The target is ribosome maturation factor RimM from Peptoniphilus.

Target sequence: MKSKNDLTCIGEIINTFGIKGELKVRPFTDNIKRYSKLDYILLGQNKDSYEISSVRYDKGFVFLKLKGHDDINDVLKFKNSYLYIYDKDREKLPQGTFYVWDLIGKEVYDSNNEFLGILEKIDSYPANDVLVIKNENFRYYIPNVKEFVKDIGDVIIADPIEGMRE

Starting nanobody, numbered sequentially along the chain: ELQLVESGGGLVQAGGSLTVSCAASGFTFSRYLMGWSRQAPGKERELVAYIGALGYIKYEDTVKGRFTISRDNAKNTLYLQMNSLKPEDTAMYYCARLDVLDPDNGYWGQGTQVTVSG

Modelled complex:
Amino acid sequence: MKSKNDLTCIGEIINTFGIKGELKVRPFTDNIKRYSKLDYILLGQNKDSYEISSVRYDKGFVFLKLKGHDDINDVLKFKNSYLYIYDKDREKLPQGTFYVWDLIGKEVYDSNNEFLGILEKIDSYPANDVLVIKNENFRYYIPNVKEFVKDIGDVIIADPIEGMRE
Amino acid sequence: ELQLVESGGGLVQAGGSLTVSCAASGFTFSRYLMGWSRQAPGKERELVAYIGALGYIKYEDTVKGRFTISRDNAKNTLYLQMNSLKPEDTAMYYCARLDVLDPDNGYWGQGTQVTVSG
């Protein structure tokens, strides 16, 4: 059972930026412009709520300011904190997309219940993501579409075809 | 021929400990999600714990912290170490090779009885 008010991790504060309280965020979503639609976010281990006063984007990063936190000394404590939203506030993801944070390291099995490997990384492409599944001796490269990825839960269930193993 | 043979069950006092084990044959044990289910009299079978090929482990909430699942792939053996046993842990314990799409419909053995008194 998830924690109180089930949460989704959407990014990481990797550093402060400047002296006026901006926080540099590495987003965990492929649609980073959606940060501008958030009124607030939850931060860190305690999941404390903070209102967002501004959002800007640069070179694939998100730069956030929190209301009332306008000096670098107010925000140094947030360095390396994770950002969360309530599940009720998450935007609907396109079919076959997932937050990367939740998936890396999961064990992967086929529909015949046989272990294929672990999810090592997800490569993003315009048409679809590709799951990179590492086995001891090889990798599978499985497009994240319903034909091949059957379920994502505690473990991933996927059925590769010829040519997906390298 | 796939076989799962449980052993190590018995009578134990409340608060005691017991380890049950399962000898597996007829399939490549190391490549399957394995688990323990239990069935108390008059109740439905429930999945107690499972363990993945590389050691991913999940426990049912009522046993978390008291039970430890493990596997020895070299010996094709699955274990369940049960500590701090309670009378409600009384059940037939089944070793299972789990169906990843429907864990309630895996293959399981004949079971070994665990009875907790007191």

All structures and binding effects here are computed predictions, not laboratory measurements.

## Step 1: L54A

The binder's Leu54, in CDR2, rests against target Phe115 and makes a backbone hydrogen bond to target Glu107. Which way does L54A move binding, if at all?

Prediction: Upward; modelled binding improves. Ala54 keeps the hydrogen bond and fits against target Glu107, Phe115 and Ile118. The smaller side chain probably lets the loop settle closer. L54A enters the parent sequence, the best design so far, on which the next step builds.

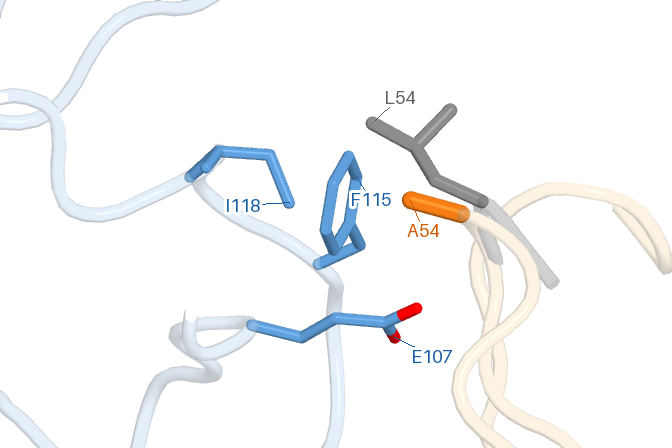
L54A beside target Glu107, Phe115 and Ile118, with the old side chain gray, the new one orange and target residues blue. Dashes in these pictures mark polar contacts in a single prediction; the text goes by what most predictions agree on, which may be fewer bonds.

## Step 2: P103R

The binder's Pro103, in CDR3, has no lasting contact with the target. Would P103R strengthen the binder's grip?

Prediction: Yes, a stronger grip is expected, and P103R is carried forward. Arg103 only grazes target Val155 in this model, while binder Lys58 stops packing against target Asp154. These contacts hardly explain the gain, though a positive charge may suit the nearby acidic Asp154.

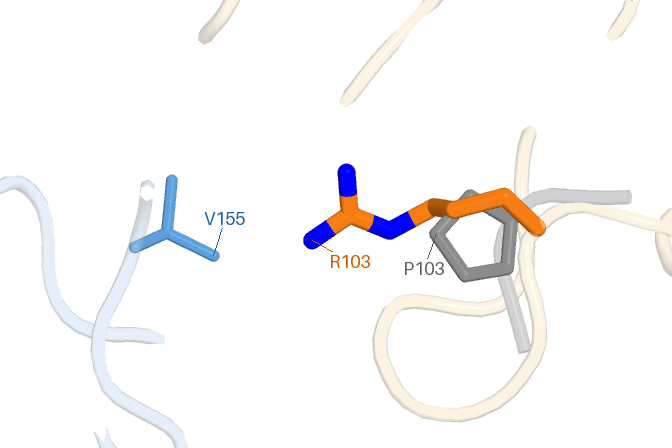
P103R beside target Val155.

## Step 3: R31K/L33M

In CDR1, the binder's Arg31 packs and forms a salt bridge with target Glu114, and its backbone hydrogen-bonds to that of target Phe115. Binder Leu33 lies against target Tyr109. Is R31K/L33M likely to harm binding?

Prediction: No, it is likely beneficial, and both substitutions join the parent sequence. Lys31 preserves the arginine's contacts, while Met33 reaches target Val155 as well as Tyr109. Flexible methionine may cover this hydrophobic patch better, but neither substitution is tested alone.

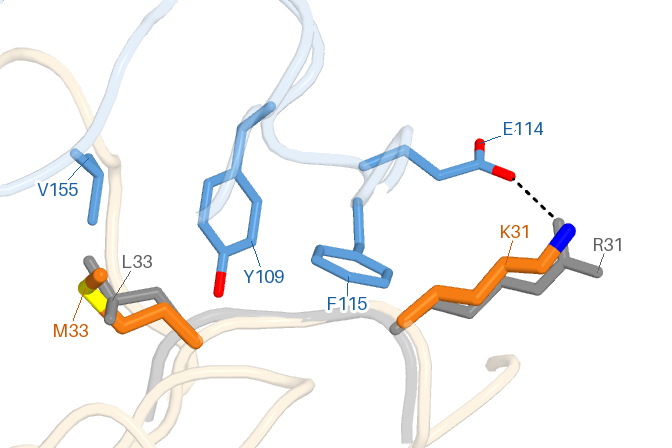
R31K/L33M with target Tyr109, Glu114, Phe115 and Val155.

## Step 4: G55D/Y56I

The binder's Gly55 and Tyr56, in CDR2, make backbone hydrogen bonds to target Glu107. Tyr56 also leans on target Glu107 and Asp154, and now hydrogen-bonds to the latter. After G55D/Y56I, how well does the nanobody bind?

Prediction: Probably less well, so the parent sequence stays. The backbone bonds survive, but Ile56 loses target Asp154 and binder Met33 loses target Val155. Removing the ring or placing an acid near Glu107 could each be responsible.

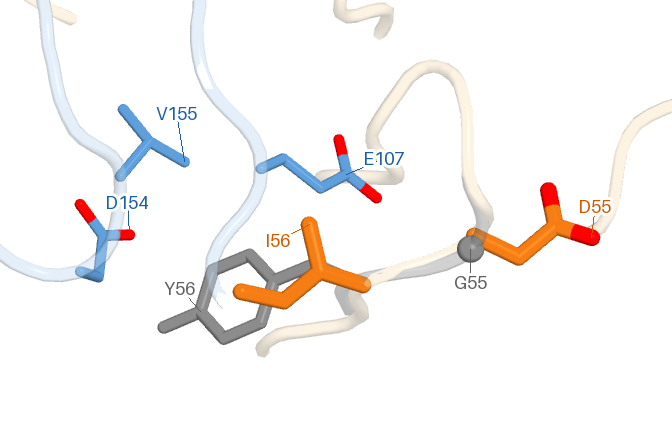
G55D/Y56I with target Glu107, Asp154 and Val155.

## Step 5: D99N

The binder's Asp99, in CDR3, just brushes target Asn113. Which binds more tightly, the D99N variant or the parent sequence?

Prediction: Neither; they look equivalent in the model, and Asp99 stays. Asn99 makes the same faint contact. Asparagine has a similar shape without the charge, so that charge seems to matter little.

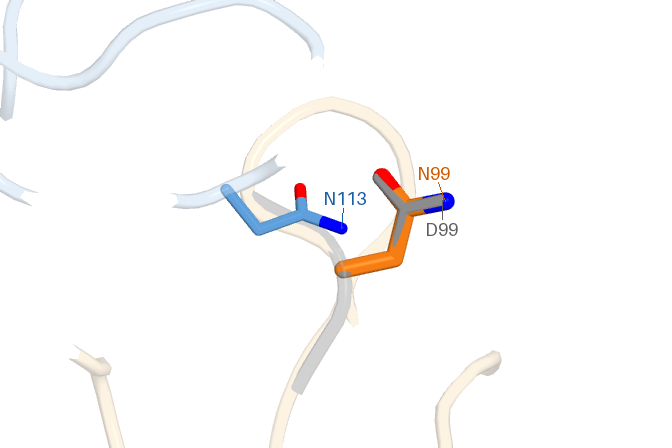
D99N beside target Asn113.

## Step 6: S30R

The binder's Ser30, in CDR1, makes no consistent target contact. Is S30R expected to enhance or reduce affinity?

Prediction: It is expected to do neither, and is not kept. Arg30 also finds no stable partner, which suggests that added positive charge is of little use without one.

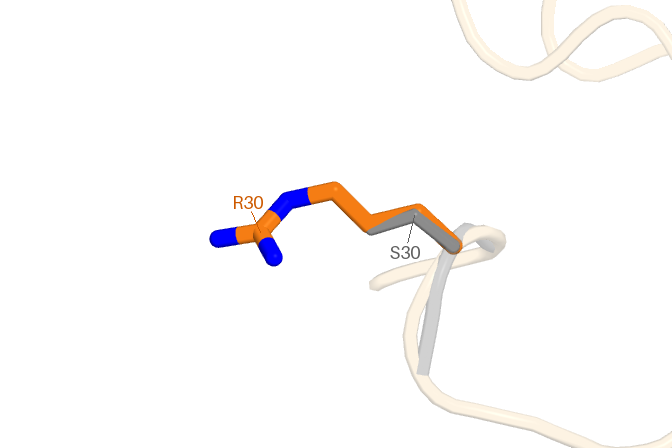
S30R, with no target residue near enough to draw.

## Step 7: L98Y

The binder's Leu98, in CDR3, has only glancing contact with target Asn113. In which direction, if any, does binding change with L98Y?

Prediction: Downward; computed binding deteriorates, and Leu98 stays. Tyr98 gains no contact. Target Asp154 loses its hydrogen bond with binder Tyr56 and the salt bridge that binder Arg103 makes in the current parent sequence, pairing with binder Lys58 instead. The bulkier ring may disturb the interface indirectly by shifting CDR3.

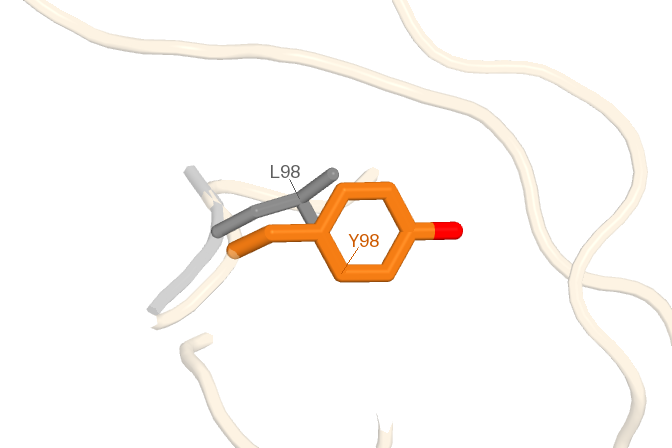
L98Y, with no target residue near enough to draw.

## Step 8: D99H/V100W

The binder's Asp99 grazes target Asn113. Its CDR3 neighbor Val100 nestles among target Tyr109, Asn113 and Ile157, with a backbone hydrogen bond to Asn113. Would D99H/V100W tighten the binder's hold?

Prediction: No, the modelled hold is far weaker, and the pair is dropped. His99 merely skims target Ser111 and Asn113. Trp100 keeps the backbone bond and Ile157, but its other packing moves to target Asp154 and Val155. Asp154 again trades its bonds with binder Tyr56 and Arg103 for Lys58. Tryptophan is plausibly too large for valine's niche, although His99 may contribute.

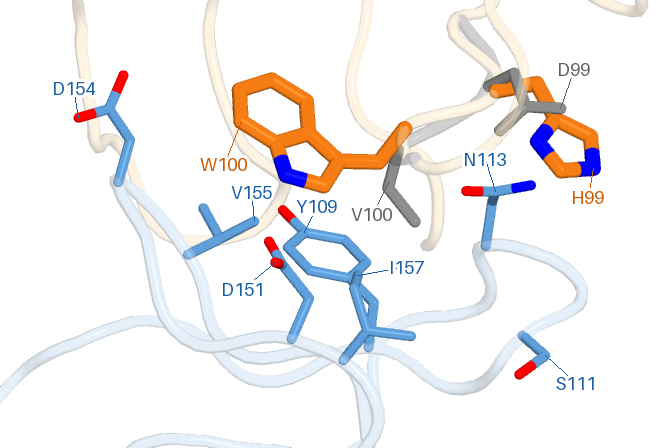
D99H/V100W with target Tyr109, Ser111, Asn113, Asp154, Val155 and Ile157.

## Step 9: Y56F/D99G

The binder's Tyr56 packs against and hydrogen-bonds to target Glu107 and Asp154, while binder Asp99 lightly touches target Asn113. Is Y56F/D99G likely to be harmful to binding?

Prediction: Yes, harm is expected, so neither substitution is kept. Phe56 retains the packing and the backbone bond to Glu107, but has no hydroxyl to offer Asp154. Gly99 still grazes Asn113, and binder Lys58 replaces Arg103 in the salt bridge to Asp154. Either the missing hydroxyl or a more flexible CDR3 could account for the loss.

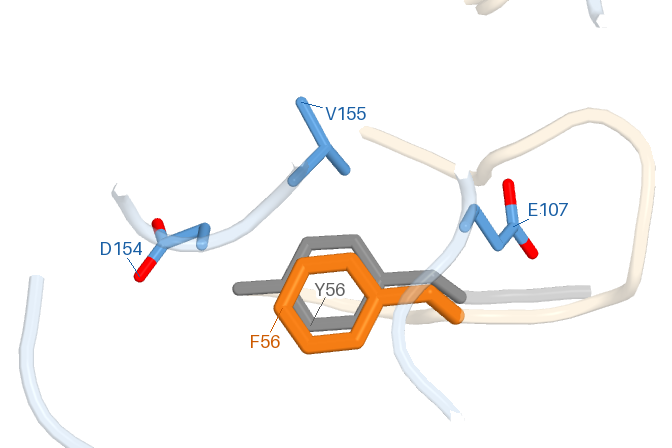
Y56F from this pair, with target Glu107, Asp154 and Val155.

## Step 10: Y56F

The binder's Tyr56 offers target Asp154 both ring packing and a hydrogen bond. How well does the nanobody bind after Y56F alone?

Prediction: Probably about as well as before, and Tyr56 stays. Phe56 loses that hydrogen bond but keeps the other contacts, so the hydroxyl appears dispensable. This points to D99G, alone or in combination, as the cost in step 9. Since Asn99 is tolerated, glycine's flexibility is a likelier cause than the lost charge.

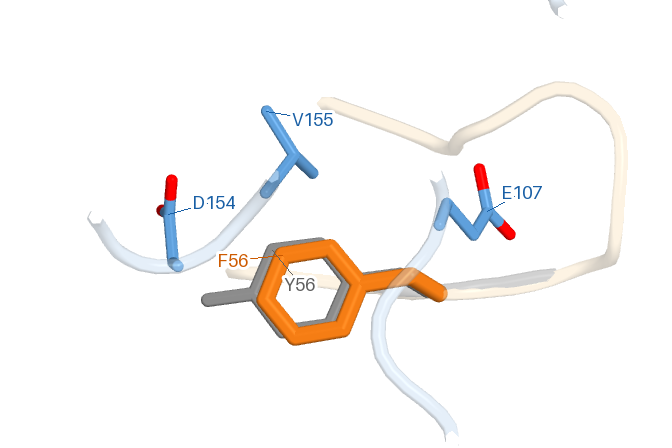
Y56F alone, with target Glu107, Asp154 and Val155.

## Step 11: G52A

The binder's Gly52, in CDR2, makes marginal contact with target Glu107 and Tyr109. Does the G52A variant or the parent sequence bind more tightly?

Prediction: The parent sequence, by a wide computed margin, so it stays. Ala52 makes the same slight contacts, but packing disappears between binder Tyr32, Ala54 and Tyr56 and target Glu114, Ile118 and Glu107, respectively. Even a methyl group seems to unseat the loop, through crowding or a change in backbone shape.

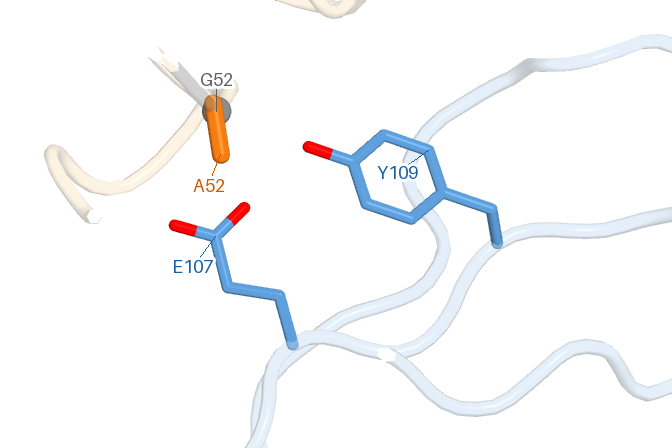
G52A beside target Glu107 and Tyr109.

## Step 12: G52H

The binder's Gly52 lies just within reach of target Glu107 and Tyr109. Should G52H be affinity-enhancing or affinity-reducing?

Prediction: It is expected to be strongly reducing, and is discarded. The variant cannot be placed reliably on the target, so its contacts are unknown. Together with G52A, this suggests that the position has little tolerance for a side chain.

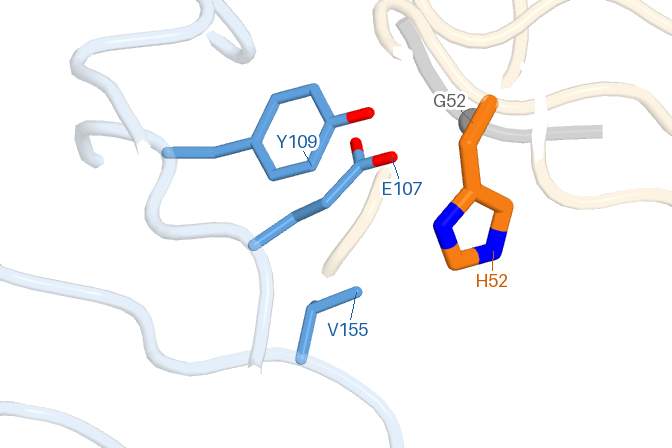
G52H with target Glu107, Tyr109 and Val155.

## Step 13: L101F

The binder's Leu101, in CDR3, sits against target Ile157. Does L101F shift binding in either direction?

Prediction: No clear shift is computed, and Leu101 stays. Phe101 keeps Ile157 and also reaches target Ser111 and Lys150. Laying a ring against these polar residues may offer little, so more contact need not mean better predicted binding.

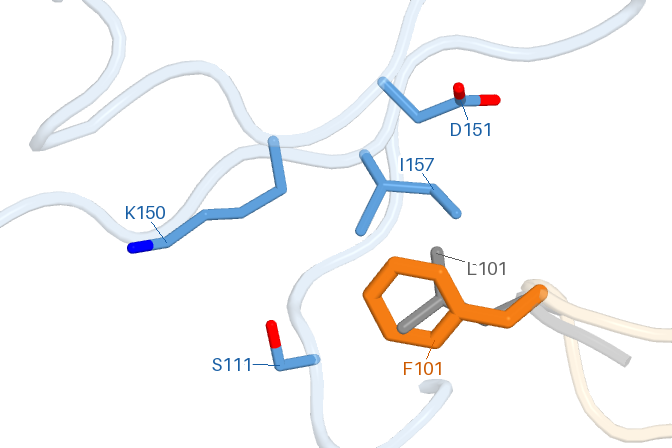
L101F with target Ser111, Lys150, Asp151 and Ile157.

## Step 14: R103G

The binder's Arg103 forms a salt bridge with target Asp154. Would R103G give a firmer grip?

Prediction: No, the modelled grip weakens, and Arg103 stays. Gly103 has no lasting target contact, and binder Ala54 loses target Ile118. Binder Lys58 packs and pairs with Asp154, but apparently cannot make up for the arginine.

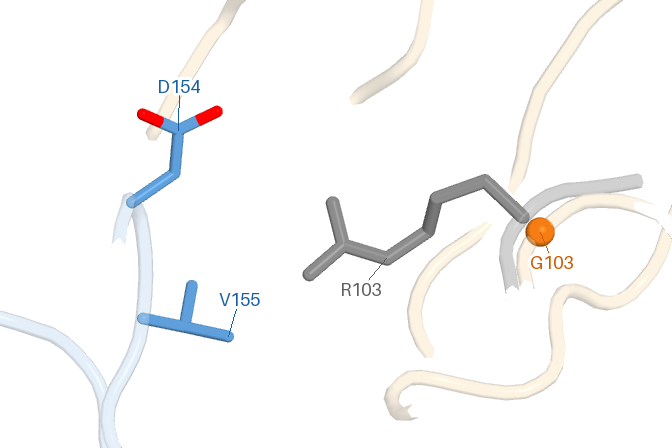
R103G beside target Asp154 and Val155.

## Step 15: R103V

Is R103V, which puts a short, branched side chain where binder Arg103 pairs with target Asp154, likely to hurt binding?

Prediction: Yes, it is likely harmful, and is not kept. Val103 makes no steady contact, and binder Lys58 again takes over the salt bridge. Since valine and glycine both fall short, losing arginine's charge and reach is a better explanation than loop flexibility.

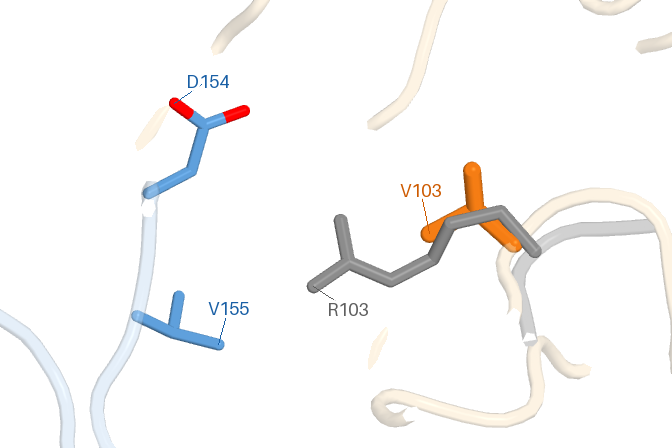
R103V beside target Asp154 and Val155.

## Step 16: G52H/R103H

The binder's Gly52 skims target Glu107 and Tyr109, and binder Arg103 pairs with target Asp154. After G52H/R103H, how well does the nanobody bind?

Prediction: Probably far less well, so the parent sequence stands. No dependable bound arrangement emerges. G52H alone causes a large predicted loss and could be sufficient here, leaving the effect of R103H unresolved.

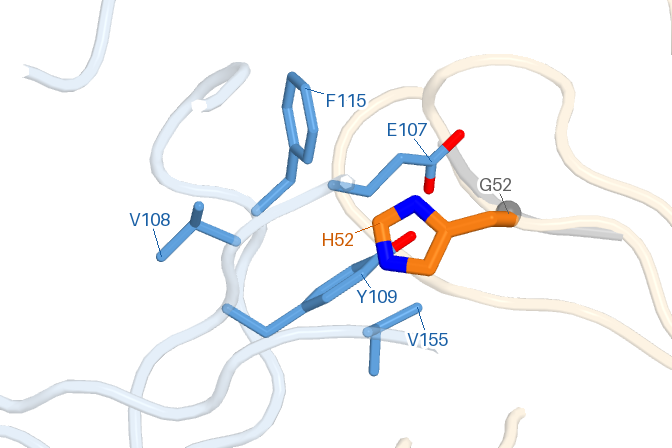
G52H from this variant, laid onto the parent sequence's pose, with target Glu107, Val108, Tyr109, Phe115 and Val155.

## Step 17: A53R

The binder's Ala53, in CDR2, tucks against target Tyr109 and Phe115 and makes backbone hydrogen bonds to target Glu107 and Tyr109. Which holds the target more tightly, the A53R variant or the parent sequence?

Prediction: The parent sequence is expected to, and it stays. Arg53 keeps the backbone bonds and Phe115 and adds a salt bridge to target Glu136, while binder Tyr56 gains target Val155. However, position 53 no longer packs against Tyr109, and losing that close fit may outweigh the additions.

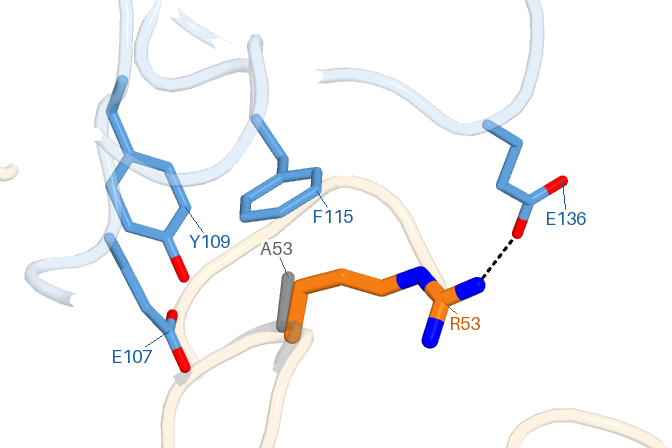
A53R with target Glu107, Tyr109, Phe115 and Glu136.

## Step 18: A53F

The binder's Ala53 rests against the aromatic target residues Tyr109 and Phe115. Is A53F expected to raise or lower affinity?

Prediction: It is expected to lower it greatly, and is dropped. Phe53 retains the backbone bonds and Phe115 but loses packing with Tyr109, and binder Ala54 loses target Ile118. As with arginine, size is the likely problem, and a rigid ring may be harder to accommodate.

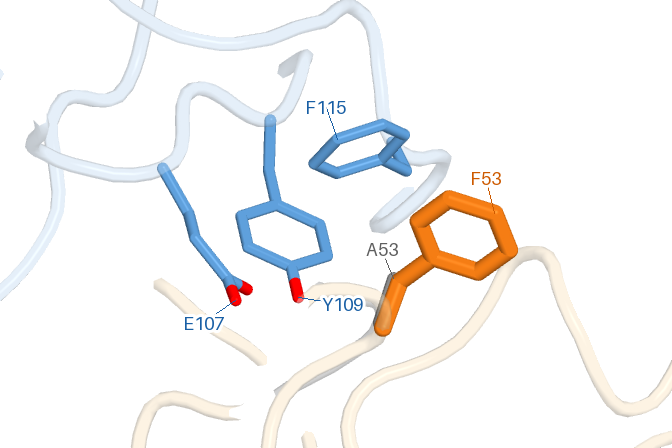
A53F with target Glu107, Tyr109 and Phe115.

## What does this target want from a binder?

The best design carries R31K/L33M/L54A/P103R. It is predicted to bind far better than the starting nanobody, with a confidently modelled interface.

Final sequence: ELQLVESGGGLVQAGGSLTVSCAASGFTFSKYMMGWSRQAPGKERELVAYIGAAGYIKYEDTVKGRFTISRDNAKNTLYLQMNSLKPEDTAMYYCARLDVLDRDNGYWGQGTQVTVSG

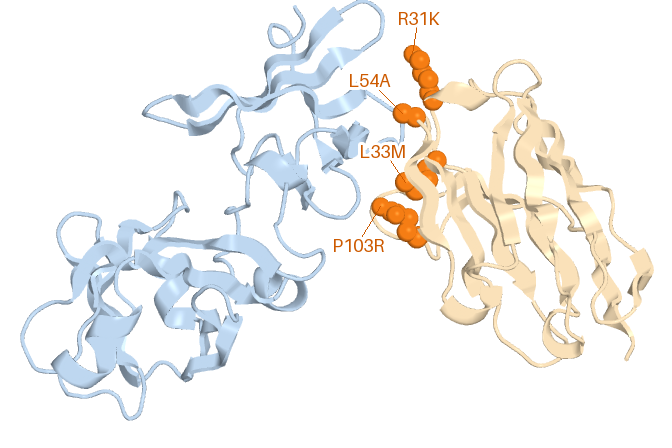
The final complex, with the target pale blue, the binder pale orange and side chains that differ from the start as orange spheres.

The predictions favor a compact CDR2, with binder residues 53 to 56 making backbone hydrogen bonds to the target strand bearing Glu107 and Tyr109. That means glycine at 52, alanine at 53 and 54, and probably an aromatic ring at 56, with or without a hydroxyl. Hydrophobic binder residues Met33, Val100 and Leu101 cover target Tyr109, Val155 and Ile157, and position 101 also accepts phenylalanine.

Positive charge is favored where it meets an acid without disrupting the fit: binder Lys31 with target Glu114, and binder Arg103 with target Asp154, which also hydrogen-bonds to binder Tyr50. The predictions argue against enlarging binder positions 52 and 53, placing tyrosine at 98, or giving up Arg103. Asp55, Ile56, Gly99, His99 and Trp100 are also suspect in the binder, though each appears only in a paired substitution.